User: The target is WD repeat-containing protein 92: MIRFCSIHIQEAHKSTIWQVRHLPQNRDIFMTAGGAGNLHLWKYEYPAQRSKKDSDEVDMGVAGTVTLLQNVTLSTQPIASLDWSPDKQGLCVCSAFDQSVRVLIVTKLNRV

The starting design is a 92-residue minibinder: GFHVLANDGRIIVFSIRADGRSPEELMGDAREELSELLAAPDLDEFSPDLRRRLRAIARRYEREPPSRAALRRFFRDMADAFEESARERARQ

In silico complex, binder last:
């Protein structure tokens, strides 16, 4: 449920978000790339009582939380592209307008 | 250059210039960046096991014929090395 958390993610970036890419192996983990050359790694967590409903509202959802796992500033230029490898969990490629391609190795994803 | 985040970090970054470069040039850059990492004065911040794994990768790819497949294998091996180091640290 990203809609409730979009303002939180935007505030963390301090700039326009150019890319959102979910980890192929676990869609609750995703990376956002911003125009200020920054990346943020997030985890969406469902609330413990997501299926529990208020007695007055059958479809009342409890919003999950988005937890920032880490951020990094890679460049002073915008991140142009961001792609996770489907073949190796945690391996990601991004490019920026500073003419660099960056390979990211993201660890500790099994313990989020 | 390579960015290695602190011990509580999850993201390790390898920067490669991509000015329309061929797989040959990109593989050369990747090998050079690893060589510079292995020669850096702050290499001692890596565990002995991680250092051994990185040196083994450097030897494996020293004369590897360049290709997109070789470049993908190189970074997969790098990711394996850093992930295994993170798992070892977590067990302590």
């Amino acid at each position: 449920m990203i809609r409730f958390c979009s303002i939180h993610i935007q505030e963390a970036h301090k700039s326009t978000i150019w890319q959102v890419r979910h980890l192929p192996q676990n869609r609750d983990i995703f990376m956002t790339a911003g125009g200020a050359g920054n990346l943020h790694l997030w985890k969406y967590e469902y609330p413990a009582q997501r299926s529990k409903k208020d007695s007055d509202e059958v479809d009342m959802g409890v919003a999950g939380t988005v937890t920032l796992l880490q951020n990094v500033t890679l460049s002073t230029q915008p991140i142009a592209s961001l792609d996770w490898s489907p073949d190796k969990q945690g391996l990601c490629v991004c490019s920026a307008f500073d003419q660099s391609v960056r390979v990211l190795i993201v660890t500790k994803l099994n313990r989020v | 250059g390579f960015h290695v985040l602190a011990n509580d970090g999850r993201i390790i970054v390898f920067s490669i210039r991509a000015d329309g470069r061929s797989p040959e040039e990109l593989m050369g850059d990747a090998r050079e960046e690893l060589s510079e990492l292995l020669a850096a004065p702050d290499l001692d911040e890596f565990s002995p096991d991680l250092r051994r794994r990185l040196r083994a990768i450097a030897r494996r790819y020293e004369r590897e014929p360049p290709s997109r497949a070789a470049l993908r294998r190189f970074f997969r091996d790098m990711a394996d090395a850093f992930e295994e180091s993170a798992r070892e640290r977590a067990r302590q």

Where do they meet?

Reply: The binder's first strand pairs with the target strand running from Val101 to Ile105. The loop before it meets target Gln70, Thr107 and Lys108, and the binder's fourth helix lies across target Lys88, Leu91 and Ile105. All structures and binding outcomes here are computed predictions, with no laboratory measurement behind them.

User: Each step changes the template, the best binder so far. What about tyrosine in place of Arg10, histidine in place of Val13 and lysine in place of Phe75?

Reply: This falls far behind in the prediction, with no reliable pose. Val13 rests on target Leu74 and Leu104, and Phe75 on target Leu91 and Val103. Polar replacements probably suit these greasy patches poorly.

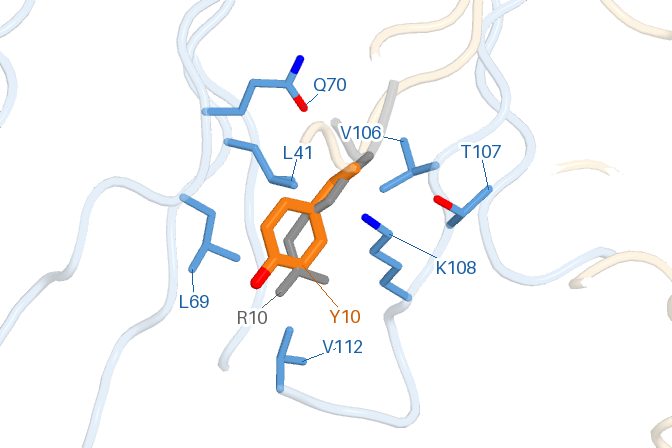
Tyrosine in place of Arg10 near target Gln70 and Lys108, with the old side chain gray, the new one orange and the target blue. Only one of the repeated predictions is pictured each time, with dashes for its possible hydrogen bonds; the text counts only contacts that most of the models share.

User: And tyrosine in place of Arg10 with valine in place of Ala79?

Reply: The pair is predicted to weaken binding. Tyrosine gains packing against target Leu41 and Leu69 but loses arginine's hydrogen bond to the target Lys108 backbone. Valine reaches target Leu91, while binder Ala18 loses its backbone bond to target Gln99. Added packing may not repay lost bonds.

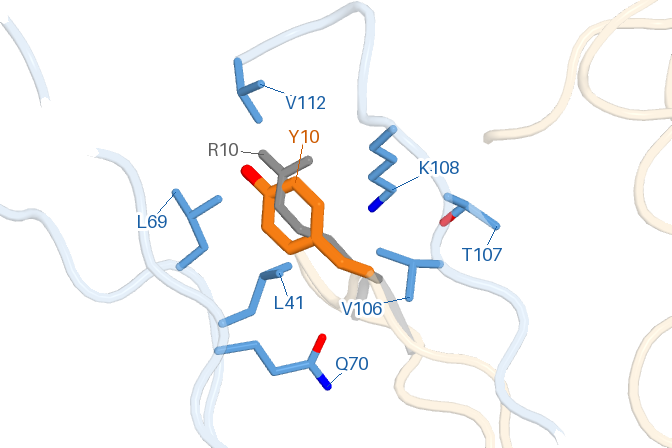
Tyrosine in place of Arg10 beside target Leu41, Leu69 and Lys108.

User: Proline in place of Asn7, glutamate in place of Gly9 and leucine in place of Ile16?

Reply: These come out ahead in the prediction and become the template. Positions 7 and 9, previously making little contact, now hydrogen-bond through their backbones to target Lys108, perhaps because the loop is stiffer. Leu16 keeps the backbone pairing with target Val101.

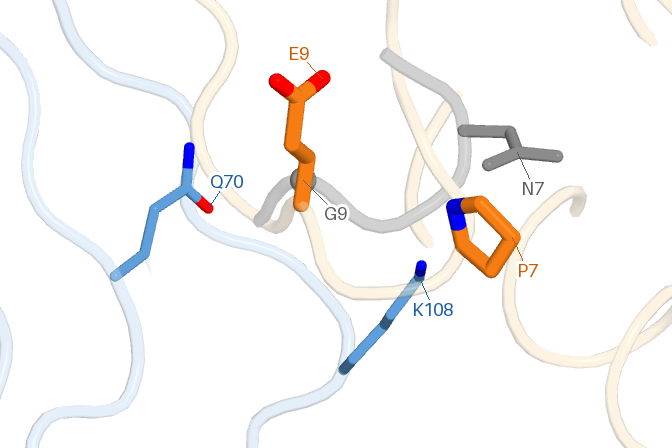
Glutamate in place of Gly9 and proline in place of Asn7, with target Gln70 and Lys108.

User: Threonine in place of Ser15, leucine in place of Met27 and phenylalanine in place of Leu43?

Reply: The calculation favors them, so they carry forward. Serine only grazes target Arg102 in the template, whereas threonine, a good strand former, packs against it and hydrogen-bonds to it. That may outweigh binder Glu9's lost contacts, though the other changes, away from the interface, could contribute.

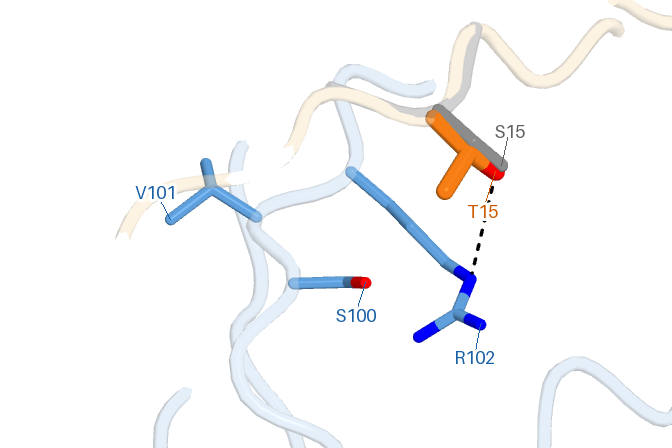
Threonine in place of Ser15 beside target Arg102.

User: Valine in place of Ala18 and asparagine in place of Asp19?

Reply: The prediction is essentially unchanged, and the template stays. Valine adds contact with target Ser100 while asparagine eases away from target Gln99, possibly an even trade.

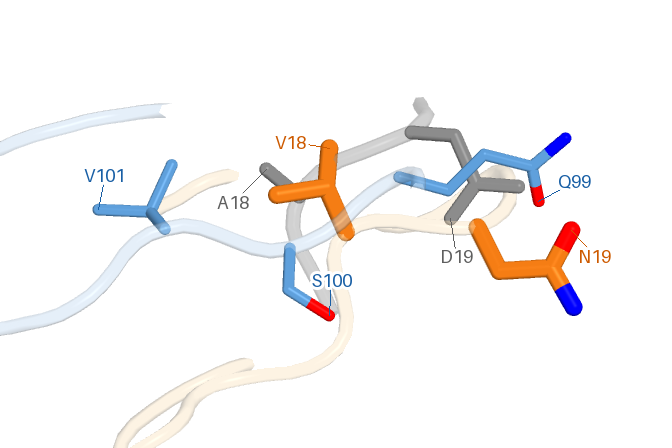
Valine in place of Ala18 and asparagine in place of Asp19, with target Gln99 to Val101.

User: Methionine in place of Leu16, glutamate in place of Asp80 and methionine in place of Glu83?

Reply: They are predicted to destabilize the complex. Position 16 keeps its pairing and position 80 its salt bridge to target Lys88. Met83, however, trades a hydrogen bond to the target Lys108 backbone for contact with target Gly90, a plausible cost.

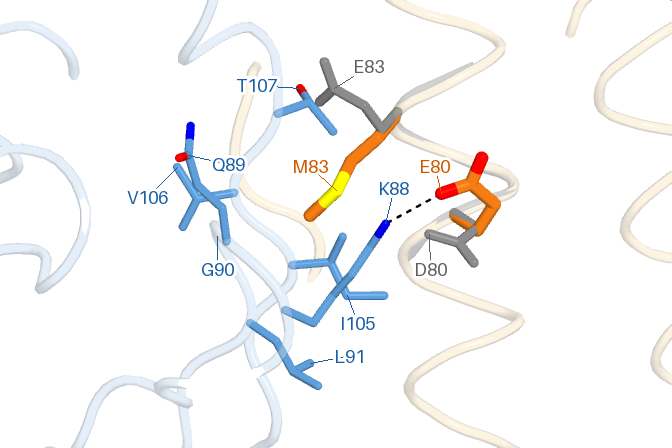
Methionine in place of Glu83 and glutamate in place of Asp80, near target Lys88 and Gly90.

User: Methionine in place of both Ile12 and Arg17, with asparagine in place of Glu83?

Reply: The calculation strongly disfavors this. Met12 still pairs with target Ile105, but the shorter Asn83 touches target Thr107 instead of bonding to Lys108. Beside Met17, binder Ala18 and Asp19 lose their hold on target Gln99, suggesting that the strand's end loosens.

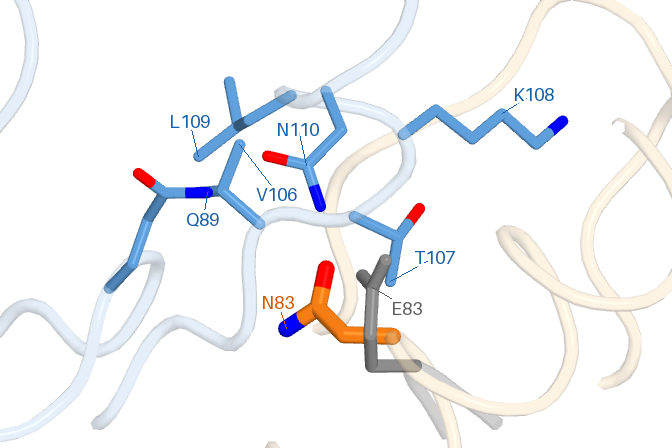
Asparagine in place of Glu83 near target Thr107 and Lys108.

User: Glutamine in place of Arg10, isoleucine in place of Phe75, serine in place of Ala79 and arginine in place of Glu83?

Reply: Predicted binding weakens sharply, leaving no trustworthy pose. All of these positions touch the target in the template, so blame cannot be assigned, although Arg83 might be repelled by nearby target lysines.

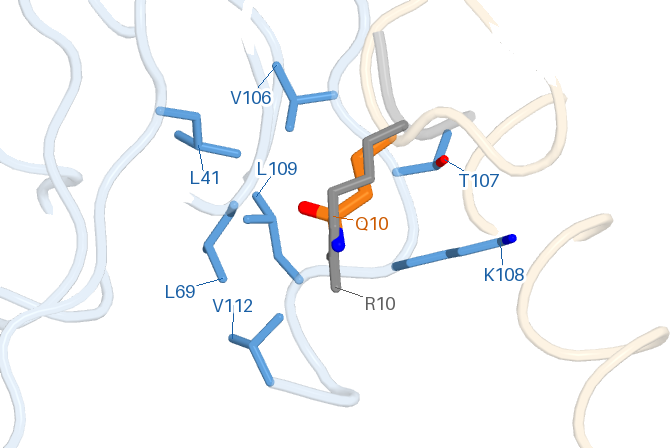
Glutamine in place of Arg10 near target Thr107 and Lys108.

User: Glutamate in place of Ile11, serine in place of Phe14 and glutamate in place of Arg87?

Reply: This comes out far behind, without a dependable predicted pose. Ile11 packs against target Leu104 and Val106, and Phe14 against target Ile105, so the strand probably loses hydrophobic grip on both faces. Arg87 only brushes the target.

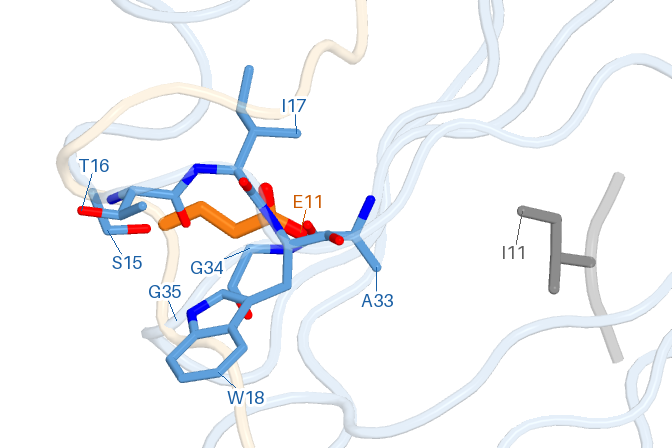
Glutamate in place of Ile11, with the variant laid onto the earlier pose and target Ile17 and Trp18 among the residues drawn.

User: Aspartate in place of both Ala6 and Arg76, proline in place of Ser47 and leucine in place of Met78?

Reply: The set is predicted to strengthen binding and becomes the template. Asp76 gives up a hydrogen bond to the target Asp87 backbone but stays against target Lys88, and Asp6 comes near target Lys108. Acids beside lysines may help. Leu78 still grazes target Ile105, and Pro47 makes no steady contact. Elsewhere, binder Glu9 regains its bond to Lys108 and Thr15 loses its bond to target Arg102.

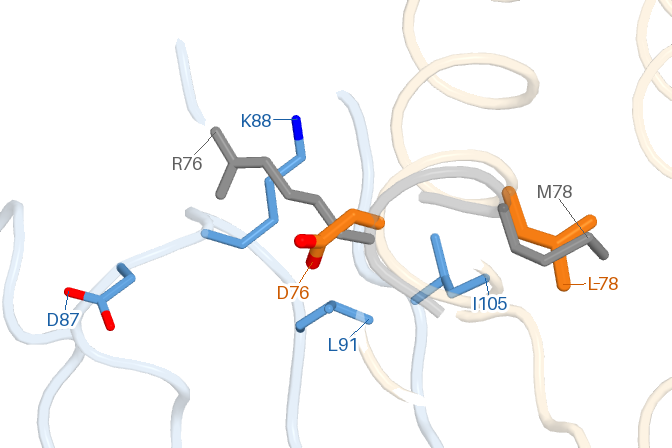
Aspartate in place of Arg76 and leucine in place of Met78, with target Asp87, Lys88 and Ile105.

User: Threonine in place of Asp6, isoleucine in place of Leu16 and arginine in place of Phe75?

Reply: A large predicted loss follows, although the contacts look alike. Isoleucine merely restores the starting residue, so the likelier cause is Arg75, which sets a charge against hydrophobic target Leu91 and Val103.

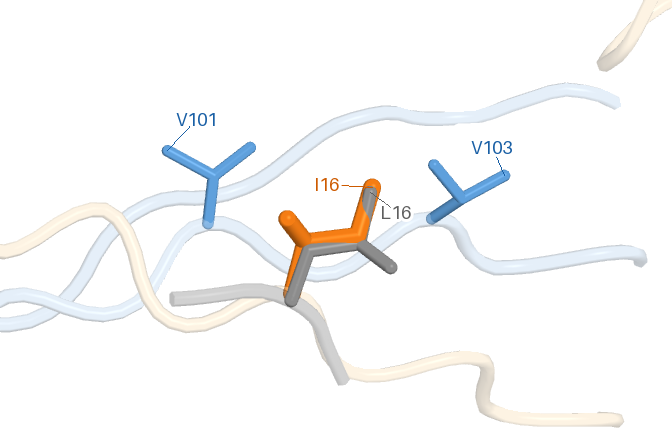
Isoleucine in place of Leu16 beside target Val101 and Val103.

User: Proline in place of Glu9 and valine in place of Ile12?

Reply: They come out level in the prediction, so the template stands. Valine preserves the pairing with target Ile105. The loop swaps bonds: binder Pro9 turns to target Thr107, and binder Asp8 engages target Lys108 as its neighbors let go.

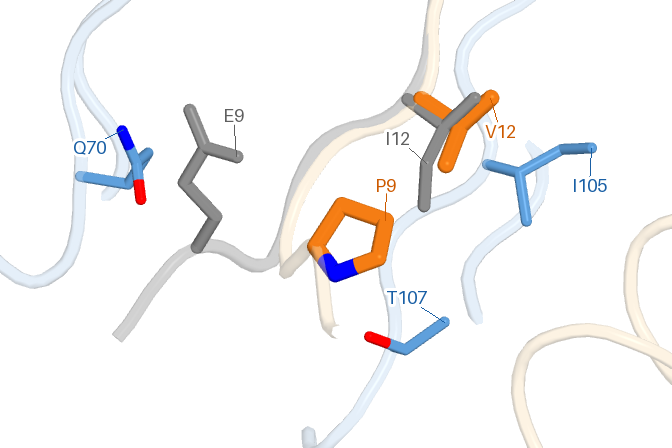
Valine in place of Ile12 and proline in place of Glu9, with target Gln70, Ile105 and Thr107.

User: Tryptophan in place of Ile12, tyrosine in place of Phe14 and phenylalanine in place of Leu78?

Reply: These are heavily disfavored by the calculation, and no convincing pose emerges. All lie around target Ile105, where larger side chains may crowd one another.

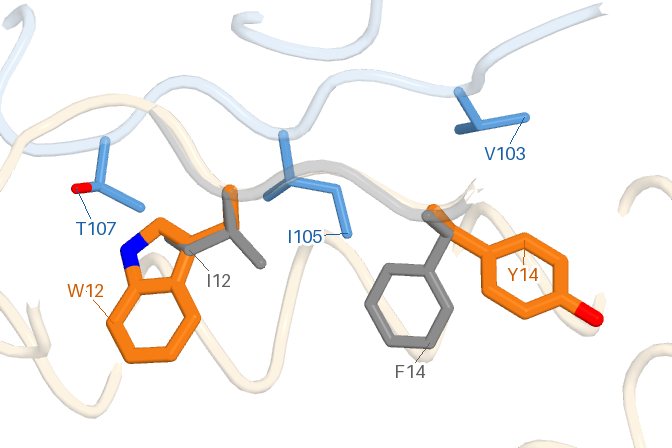
Tryptophan in place of Ile12 and tyrosine in place of Phe14, near target Val103 and Ile105.

User: Tyrosine in place of Phe46 and arginine in place of Glu62?

Reply: The pair is predicted to stabilize the complex and is kept. Neither position, in a loop and the third helix respectively, steadily touches the target. Binder Leu78 now packs against target Ile105, so any benefit seems indirect.

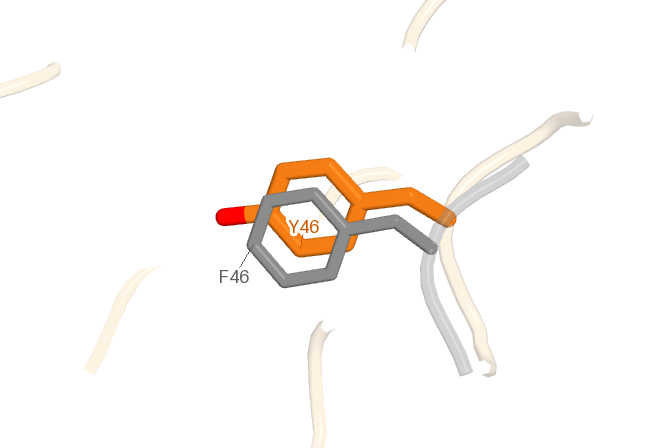
Tyrosine in place of Phe46, with no target residue close enough to draw.

User: Glutamine in place of His3 and leucine in place of Arg31?

Reply: This comes out behind in the prediction. Both are off the interface, yet binder Arg10 loses a bond to target Arg111 and Ile12 its packing on target Ile105. Other contacts form, leaving the cause unclear.

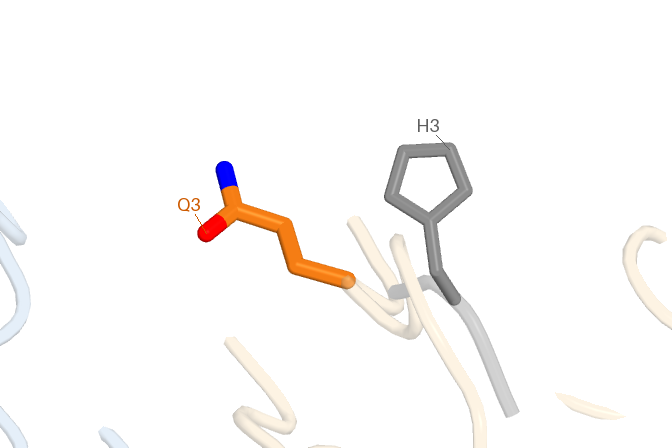
Glutamine in place of His3, with the old binder laid onto the new pose and no target residue nearby.

User: Alanine in place of Ser35, with arginine in place of both Pro65 and Glu84?

Reply: The calculation disfavors them. None steadily touches the target before or after, and the contacts do not explain the decline.

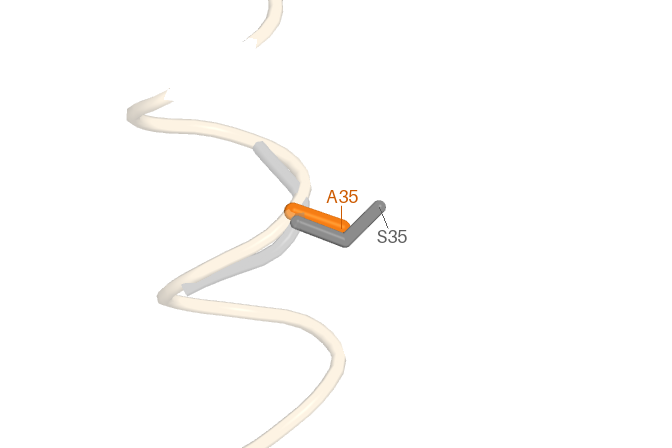
Alanine in place of Ser35, with no target residue within drawing range.

User: Which design is best overall?

Reply: The template that gained Tyr46 and Arg62, far ahead of the start in the prediction: GFHVLDPDERIIVFTLRADGRSPEELLGDAREELSELLAAPDFDEYPPDLRRRLRAIARRYRREPPSRAALRRFFDDLADAFEESARERARQ

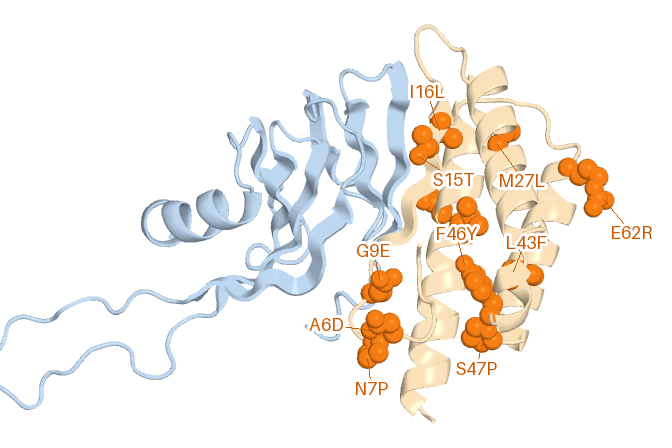
The final complex, with the target pale blue, the binder pale orange and side chains that differ from the start as orange spheres.

User: What does this target want from a binder?

Reply: The predictions favor a strand paired with target Val101, Val103 and Ile105, carrying hydrophobic side chains like Ile11, Val13 and Phe14, with isoleucine or valine at 12. Binder Phe75 covers target Leu91 and Val103, while Leu78 and Phe82 enclose target Ile105.

Around that core, they favor acids at binder positions 76 and 80 facing target Lys88, and Arg10, Glu83 and the backbone of loop positions 6 to 9 bonding to target Lys108. They disfavor polar or charged residues at 11, 13, 14 and 75, extra bulk around target Ile105, and replacing Arg10 or Glu83. Because the changes come in groups, each single-position preference remains an inference.